The target is an HPt (histidine phosphotransfer) domain-containing protein from unclassified Elusimicrobiota, and the sequence here may be just one domain of it. The site is a helical surface, with a hydrophobic patch bordered by arginines, serines and a glutamine.

Target sequence: MIPGKGYPQSRVDIETLERLSEFGGKKVTIEMIRLFIAYTPNRLKECCDGFYAKNARAVEVAAHSLRSTCGQMGVFGMQKLAEEIEGAAETKSLDGLEPLVTRLVKEFDAVKLELEVKKMELEAGG

Starting 64-residue minibinder: MKDLSKKEWKELAELVKEFMPEEFEEVKEPLKSMDYDLLNEDYKNLDEFDQKAFELLVKAVQEK

Modelled complex:
């Protein structure tokens, strides 16, 4: 086994999704994945738009929503980024946040792919 | 949404607390009192994603 930088660190906590499936069935997990993929792009856009418009309140609101939904889905890396962005925006300090906002968007691209694979596995009976 | 049995209320409270812990604070009163009318009022205070996620959890509890 040769560990790579991203190998042992799935961006999606599988235990979270497995517990959701154990309790509500895989149908619930499939639908939660669909909701997350459908709603997160708009929240990311709101966060980005707010940041570049220097609108700390808009950034705070979008980041708050992202932190909550990422936590629900076990997407703890994005959750942490959103928490940092929310905290900074809450103090009206947007200086230096651009890398975090950019990284949050890029993390979603990878998270979406992982979630789509998991959804396909659940749909295939698995 | 249909009324929940006492068992379903307990299962829903556990599920919300585990998977929507911040949102649990918004709806914990109706979950504690098993008050279906209050639940239907309070969960509307959640944002749109959370409302839909909450509805899925309620449905899952009722369908087992």
């Amino acid at each position: 086994m040769i560990p790579g930088k991203g190998y042992p660190q799935s961006r999606v906590d599988i235990e979270t999704l497995e517990r959701l499936s154990e309790f509500g069935g895989k149908k619930v997990t499939i639908e939660m994945i669909r909701l997350f993929i459908a709603y997160t792009p708009n929240r990311l856009k709101e966060c980005c738009d707010g940041f570049y418009a220097k609108n700390a309140r808009a950034v705070e609101v979008a980041a708050h929503s992202l932190r909550s939904t990422c936590g629900q889905m076990g997407v703890f890396g994005m959750q942490k980024l959103a928490e940092e962005i929310e905290g900074a925006a809450e103090t009206k300090s947007l200086d230096g946040l651009e890398p975090l906002v950019t990284r949050l968007v890029k993390e979603f691209d990878a998270v979406k792919l992982e979630l789509e694979v998991k959804k396909m596995e659940l749909e295939a009976g698995g | 949404m249909k009324d929940l049995s006492k068992k379903e209320w307990k299962e829903l409270a556990e599920l919300v607390k585990e998977f929507m812990p911040e949102e649990f604070e918004e709806v914990k009163e109706p979950l504690k009192s098993m008050d279906y009318d209050l639940l239907n009022e309070d969960y509307k205070n959640l944002d749109e994603f959370d409302q839909k996620a909450f509805e899925l959890l309620v449905k899952a509890v009722q369908e087992k």

Helix 4 of the binder lays F49, K52, A53 and L56 across the patch around target M32, L35, F36 and Y39. Helix 1 meets target R19, L20 and F23, while glutamates on helix 2 reach target R67, S68 and Q72. All the structures are models, and every effect on binding comes from a computed interface score rather than an experiment. Each trial modifies the working design, meaning the best one so far, and is compared with it.

## Trial 1: F19D and A60L

Together, F19D and A60L give a large predicted loss. Binder F19, on helix 1, had rested against target R19 and L20, and A60, on helix 4, against target G24. The variant cannot be placed reliably, so its contacts are unknown. A charge beside the target's leucine or crowding near its glycine could be responsible.

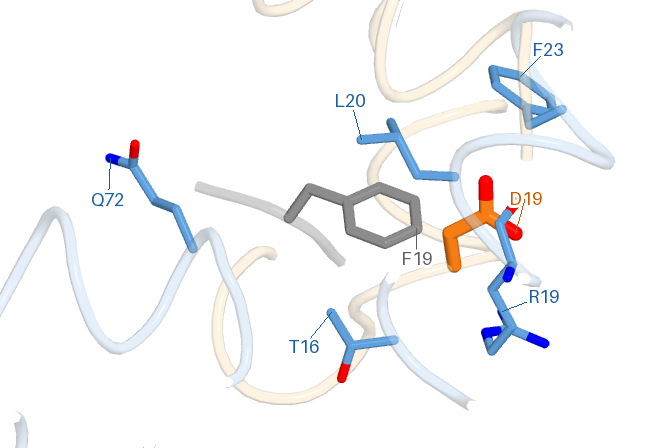
F19D overlaid on the earlier pose near target R19, L20 and F23, with the old side chain gray, the new one orange and target residues blue. Each close-up shows one of several predicted models, with close polar atoms joined by dashes; the discussion ignores those that don't recur across predictions.

## Trial 2: F19L and D50S

F19L with D50S scores about level with the starting design, which stays. Leucine keeps the contacts with target R19 and L20 and adds F23, while serine on helix 4 preserves the hydrogen bond to target Q72. Each replacement seems able to do its predecessor's job, though some packing shifts elsewhere on helix 4.

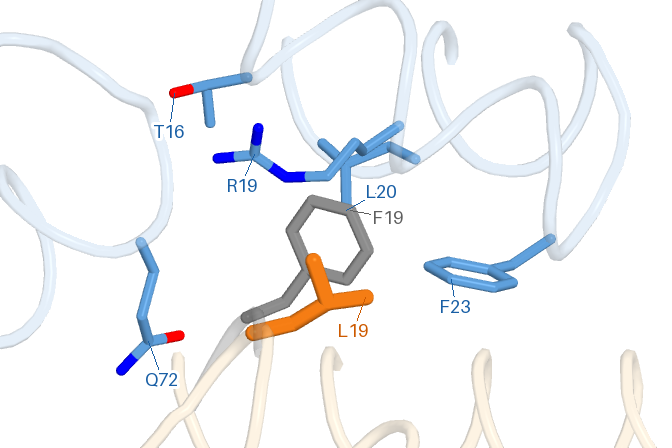
F19L beside target R19, L20 and F23.

## Trial 3: L57Y

The single swap L57Y is predicted to strengthen binding and enters the working design. Leucine at this helix 4 position only grazed target L20 and V28, whereas tyrosine packs against both and against M32. The larger ring probably fills spare hydrophobic space, outweighing a lost hydrogen bond between binder E23 and target Q72.

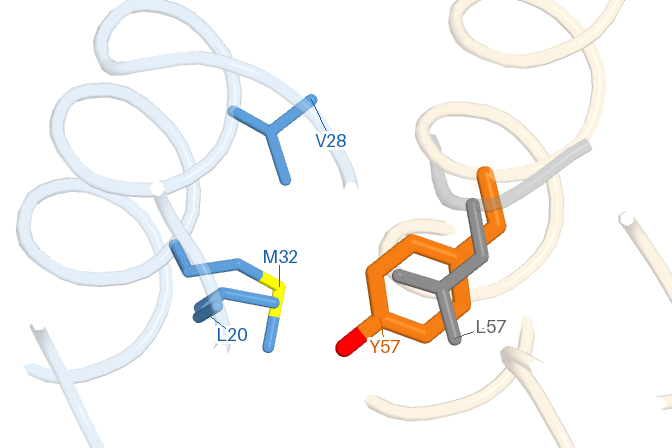
L57Y among target L20, V28 and M32.

## Trial 4: E23D and V61I

With E23D and V61I, the variant scores below the working design. The shorter acid on helix 2 still hydrogen-bonds to target S68, and binder position 61 has no stable target contact with either side chain. The contacts leave this loss unexplained.

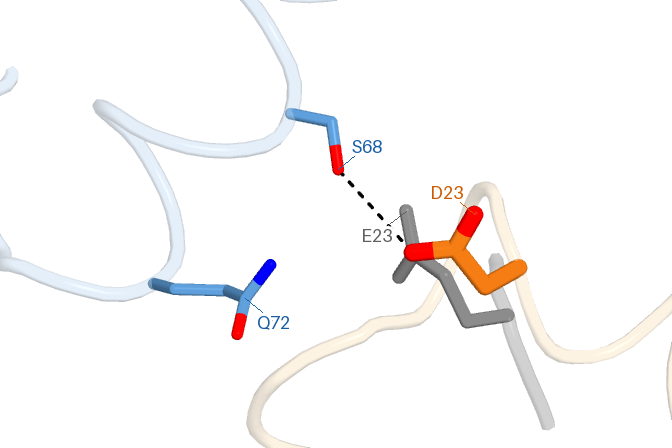
E23D near target S68 and Q72.

## Trial 5: F19Y and E23D

Pairing F19Y with E23D is inferior by the score. Binder F19 lies against target R19, L20 and F23 in the working design, but tyrosine moves to target T16 and Q72, hydrogen-bonding to the T16 backbone. The hydroxyl may draw the ring off its hydrophobic seat. However, E23D, which again keeps its bond to target S68, could also contribute.

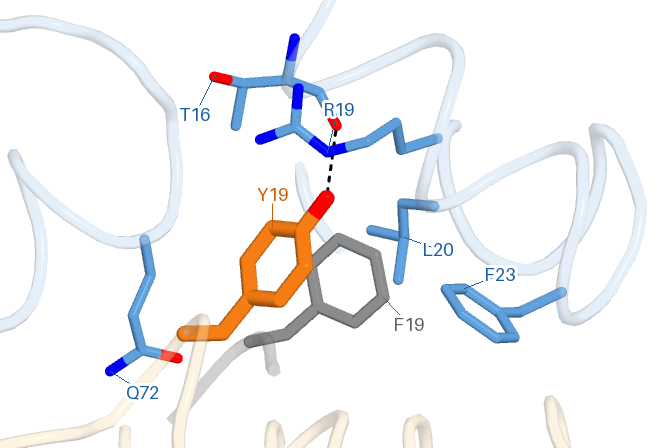
F19Y with target T16, R19, L20, F23 and Q72.

## Trial 6: F19Y and E22L

F19Y combined with E22L is predicted to bind worse. Tyrosine now hydrogen-bonds to the backbone of target T16 and L20 and packs against L20 and Q72, leaving R19 and F23. On helix 2, leucine gives up the salt bridge to target R67 and hardly reaches that residue. The added hydrogen bonds apparently do not repay what is lost.

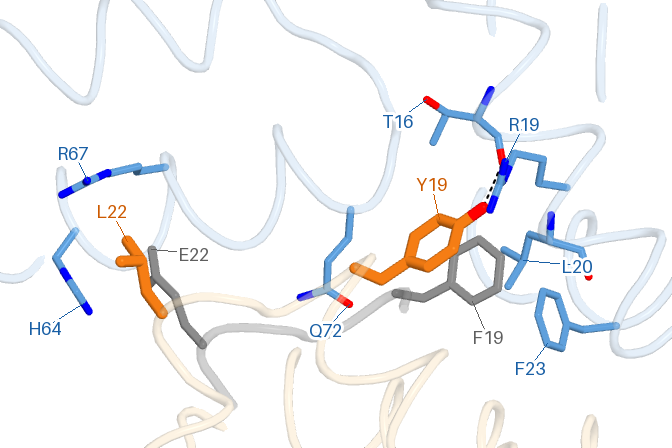
F19Y and E22L with target residues including T16, L20, R67 and Q72.

## Trial 7: D50S and A60V

D50S and A60V bring a predicted gain, and both are carried forward. Serine retains the hydrogen bond to target Q72, and valine trades alanine's contact with target G24 for the F23 ring. Binder E23 and F49 also engage target Q72, although binder D47 and E48 lose hydrogen bonds. Extra hydrophobic contact or less charge around the glutamine might help, but neither swap is tested alone.

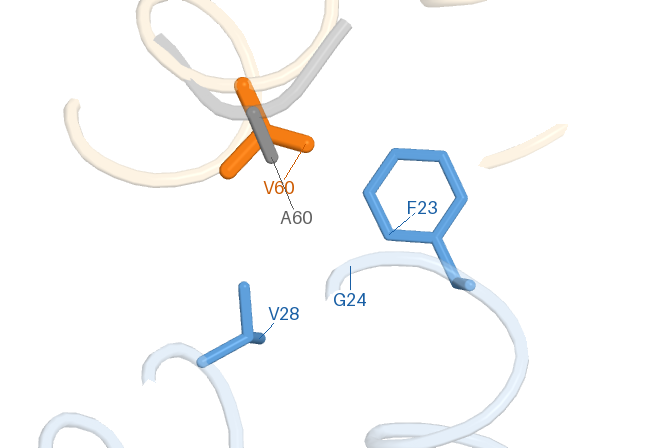
A60V beside target F23, G24 and V28.

## Trial 8: E48Y and F49H

The variant carrying E48Y and F49H scores far below the working design. Binder E48 had touched target Y39 and formed a salt bridge with R43, while binder F49 sat among target M32, L35, F36, T69, Q72 and M73. No trustworthy pose emerges for the variant. Putting polar histidine in that mostly greasy pocket while removing a charge pair is a plausible cause.

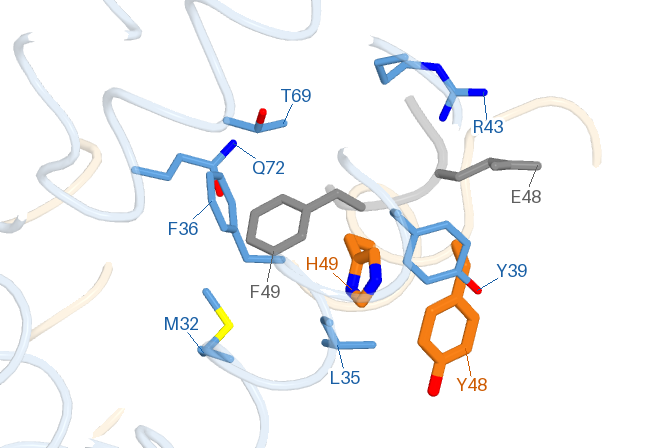
E48Y and F49H overlaid on the earlier pose, near target L35, F36, Y39 and R43.

## Trial 9: E22L and L56K

E22L plus L56K is predicted to weaken binding. Binder position 22 exchanges its salt bridge to target R67 for simple contact with S68. On helix 4, L56 had covered target V28, E31 and M32, but lysine touches only E31 and forms no salt bridge with it. Either the lost charge pair or the thinner hydrophobic cover could account for the result.

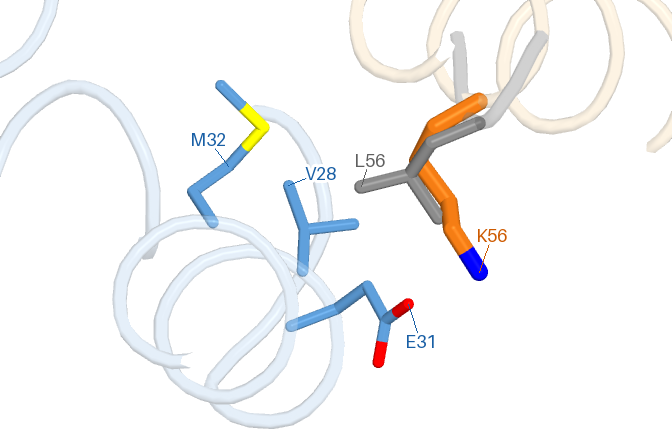
L56K near target V28, E31 and M32.

## Trial 10: L56F

L56F leaves the score essentially unchanged, so leucine stays. The ring keeps target V28 and E31 but lets go of M32, and binder Y57 slips off target L20. This position appears to tolerate a larger hydrophobic residue without profiting from it.

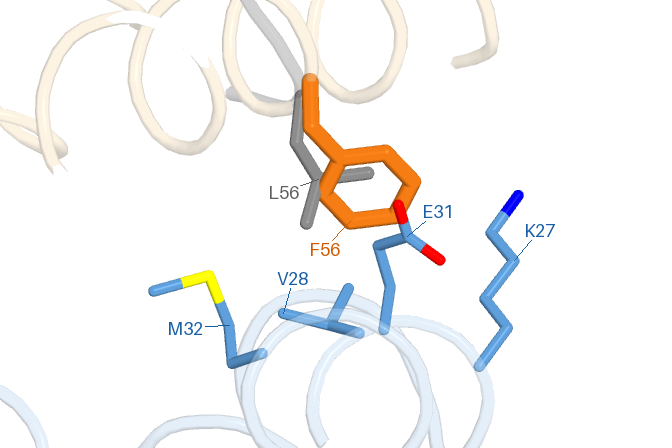
L56F with target K27, V28, E31 and M32.

## Trial 11: E22D and Y57V

E22D and Y57V produce a large predicted loss. Aspartate maintains the salt bridge to target R67 and also touches S68. Valine loses tyrosine's contacts with target L20 and M32 and meets F23 instead. Given trial 3, shrinking binder position 57 is the likelier cause, though this pair cannot prove it.

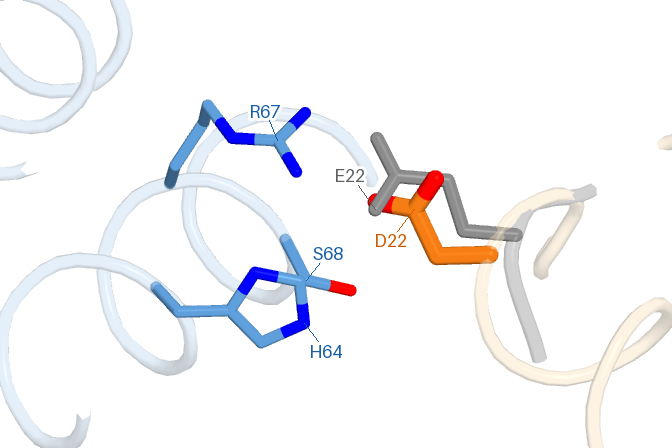
E22D beside target H64, R67 and S68.

## Trial 12: F19E and M20S

With F19E and M20S, the binder is predicted to bind much worse. Glutamate gains a salt bridge to target R19, but both it and binder Y57 lose touch with target L20. In the loop after helix 1, serine keeps methionine's contact with target Q72 and adds a hydrogen bond. New polar links seem a poor substitute for hydrophobic bulk here.

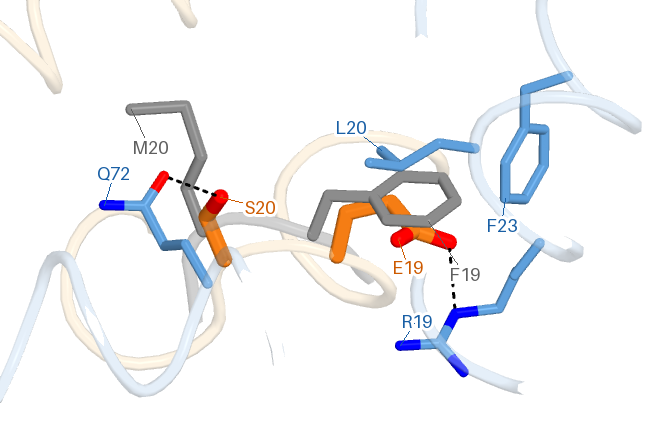
F19E and M20S with target R19, L20, F23 and Q72.

## Trial 13: F49W

On its own, F49W is far inferior by the score. Tryptophan occupies much the same pocket, exchanging target F36 for Y39. Around it, binder D47, S50 and K52 lose their respective contacts with target S65, Q72 and Y39. The pocket probably fits phenylalanine closely, so that a bigger ring disturbs its neighbours.

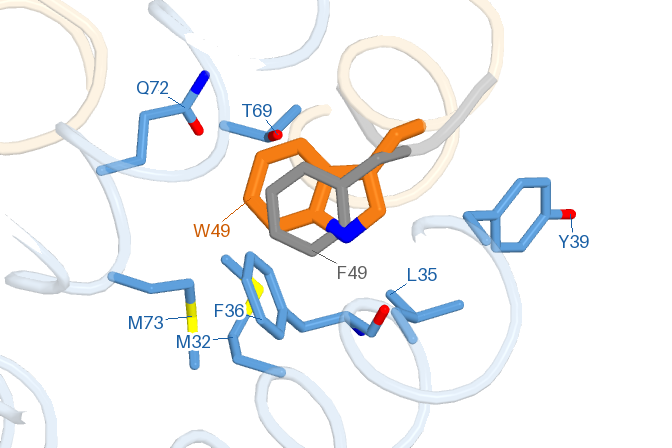
F49W among target M32, L35, F36, Y39, T69, Q72 and M73.

## Trial 14: F19V and S50L

F19V with S50L is predicted to weaken binding sharply, and the model gives no dependable arrangement for the complex. Valine may be too short to cover target R19 and L20 as phenylalanine did. Leucine's side chain cannot supply serine's hydrogen bond to target Q72. The two effects cannot be separated.

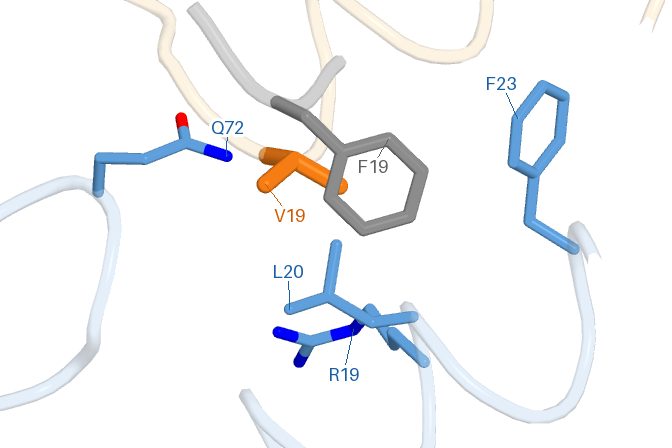
F19V with target R19, L20, F23 and Q72.

## Trial 15: L15M

L15M scores on a par with the working design and is not adopted. Both side chains reach from helix 1 to target F23, although binder V60 loses its contact with that ring. One flexible hydrophobic residue seems to serve about as well as the other.

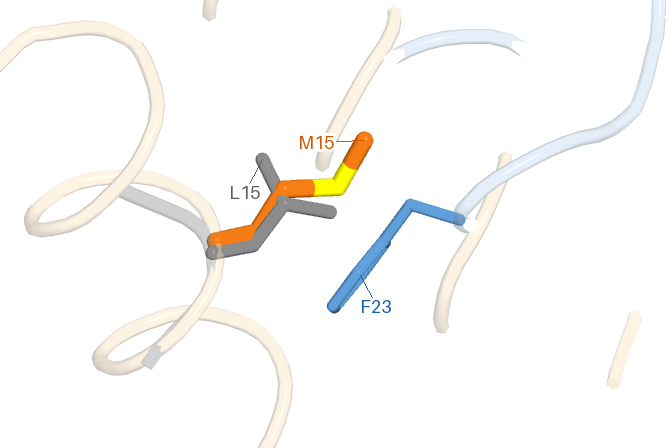
L15M next to target F23.

## Trial 16: M20K

The lone swap M20K gives a large predicted loss. Lysine lies against target Q72 just as methionine did, so the contacts offer no explanation. One possibility is that this loop position is partly buried, where an unpaired charge would be costly.

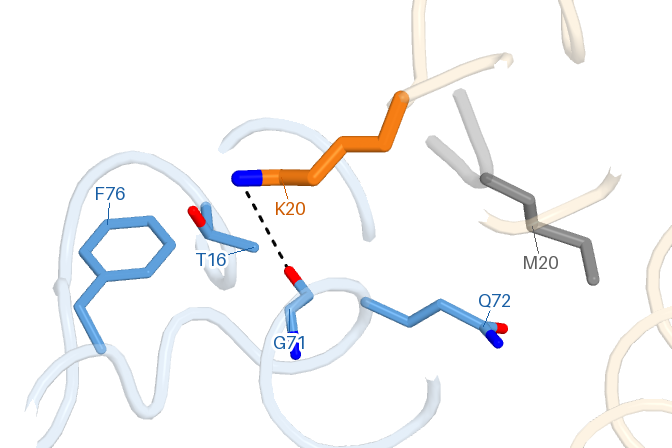
M20K, with the old binder overlaid on the new pose, near target T16, G71, Q72 and F76.

## Trial 17: E48I and F49W

Combining E48I and F49W scores far below the working design. Isoleucine stays against target Y39 but forfeits the salt bridge to R43. Tryptophan keeps all of phenylalanine's partners, adding target Y39 and a hydrogen bond to the L35 backbone. Since F49W alone was already a large predicted loss, these extra contacts probably do not reflect a better fit.

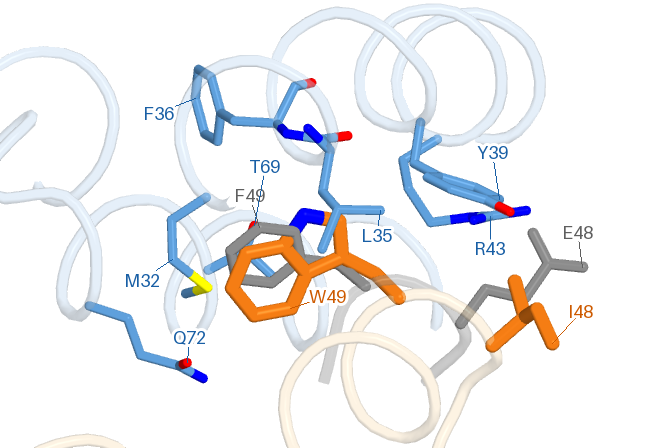
E48I and F49W near target L35, F36, Y39 and R43.

## Trial 18: F19L and K64R

F19L together with K64R is superior by the score, and both are kept. Leucine holds target R19 and L20 and adds F23. At the binder's C terminus, arginine replaces lysine's packing against target F23 with a hydrogen bond to its backbone. Binder E18 also reaches that residue, while V60 shifts to target G24 and Y57 leaves target L20. A better fit around target F23 may explain the gain, but neither swap is isolated.

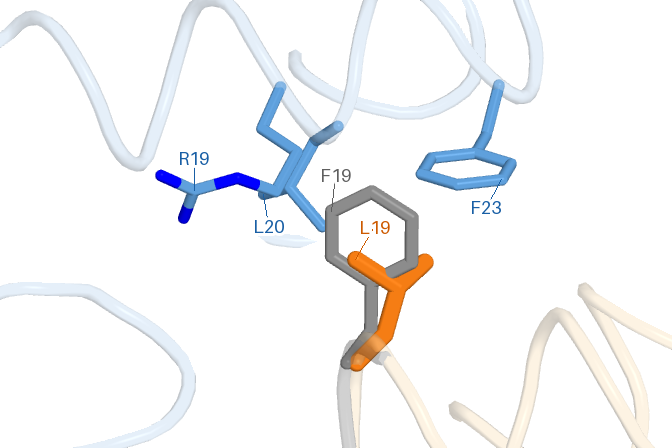
F19L against target R19, L20 and F23.

## What the predictions favor

The best design comes from trial 18. It carries F19L, D50S, L57Y, A60V and K64R, has a confidently modelled interface, and is predicted to bind far better than the start.

Final sequence: MKDLSKKEWKELAELVKELMPEEFEEVKEPLKSMDYDLLNEDYKNLDEFSQKAFELYVKVVQER

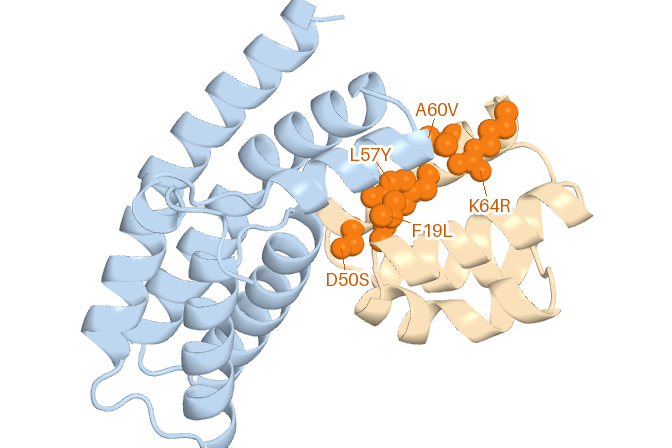
The whole final complex, with the target pale blue, the binder pale orange and side chains that differ from the start as orange spheres.

The predictions favor a hydrophobic helix 4 with carefully sized side chains. That means phenylalanine at binder position 49 for the pocket around target F36 and M73, leucine or phenylalanine at 56, and a large residue such as tyrosine at 57, near target M32. Around target L20 and F23, they favor leucine or phenylalanine at binder 19 and leucine or methionine at 15. Binder V60 and R64 suit this edge too, though each arrived with another swap. Methionine is the preferred residue of those tried at binder 20.

At the polar rim, the best-scoring design pairs binder E18, E22 and E48 with target R19, R67 and R43, and offers target Q72 hydrogen bonds from binder E23 and S50. The clearest things to avoid are tryptophan at binder 49 and lysine at 20. Paired swaps also argue, less directly, against polar or short side chains at 19, a small residue at 57, lysine at 56, and replacing the rim's acids with hydrophobic residues.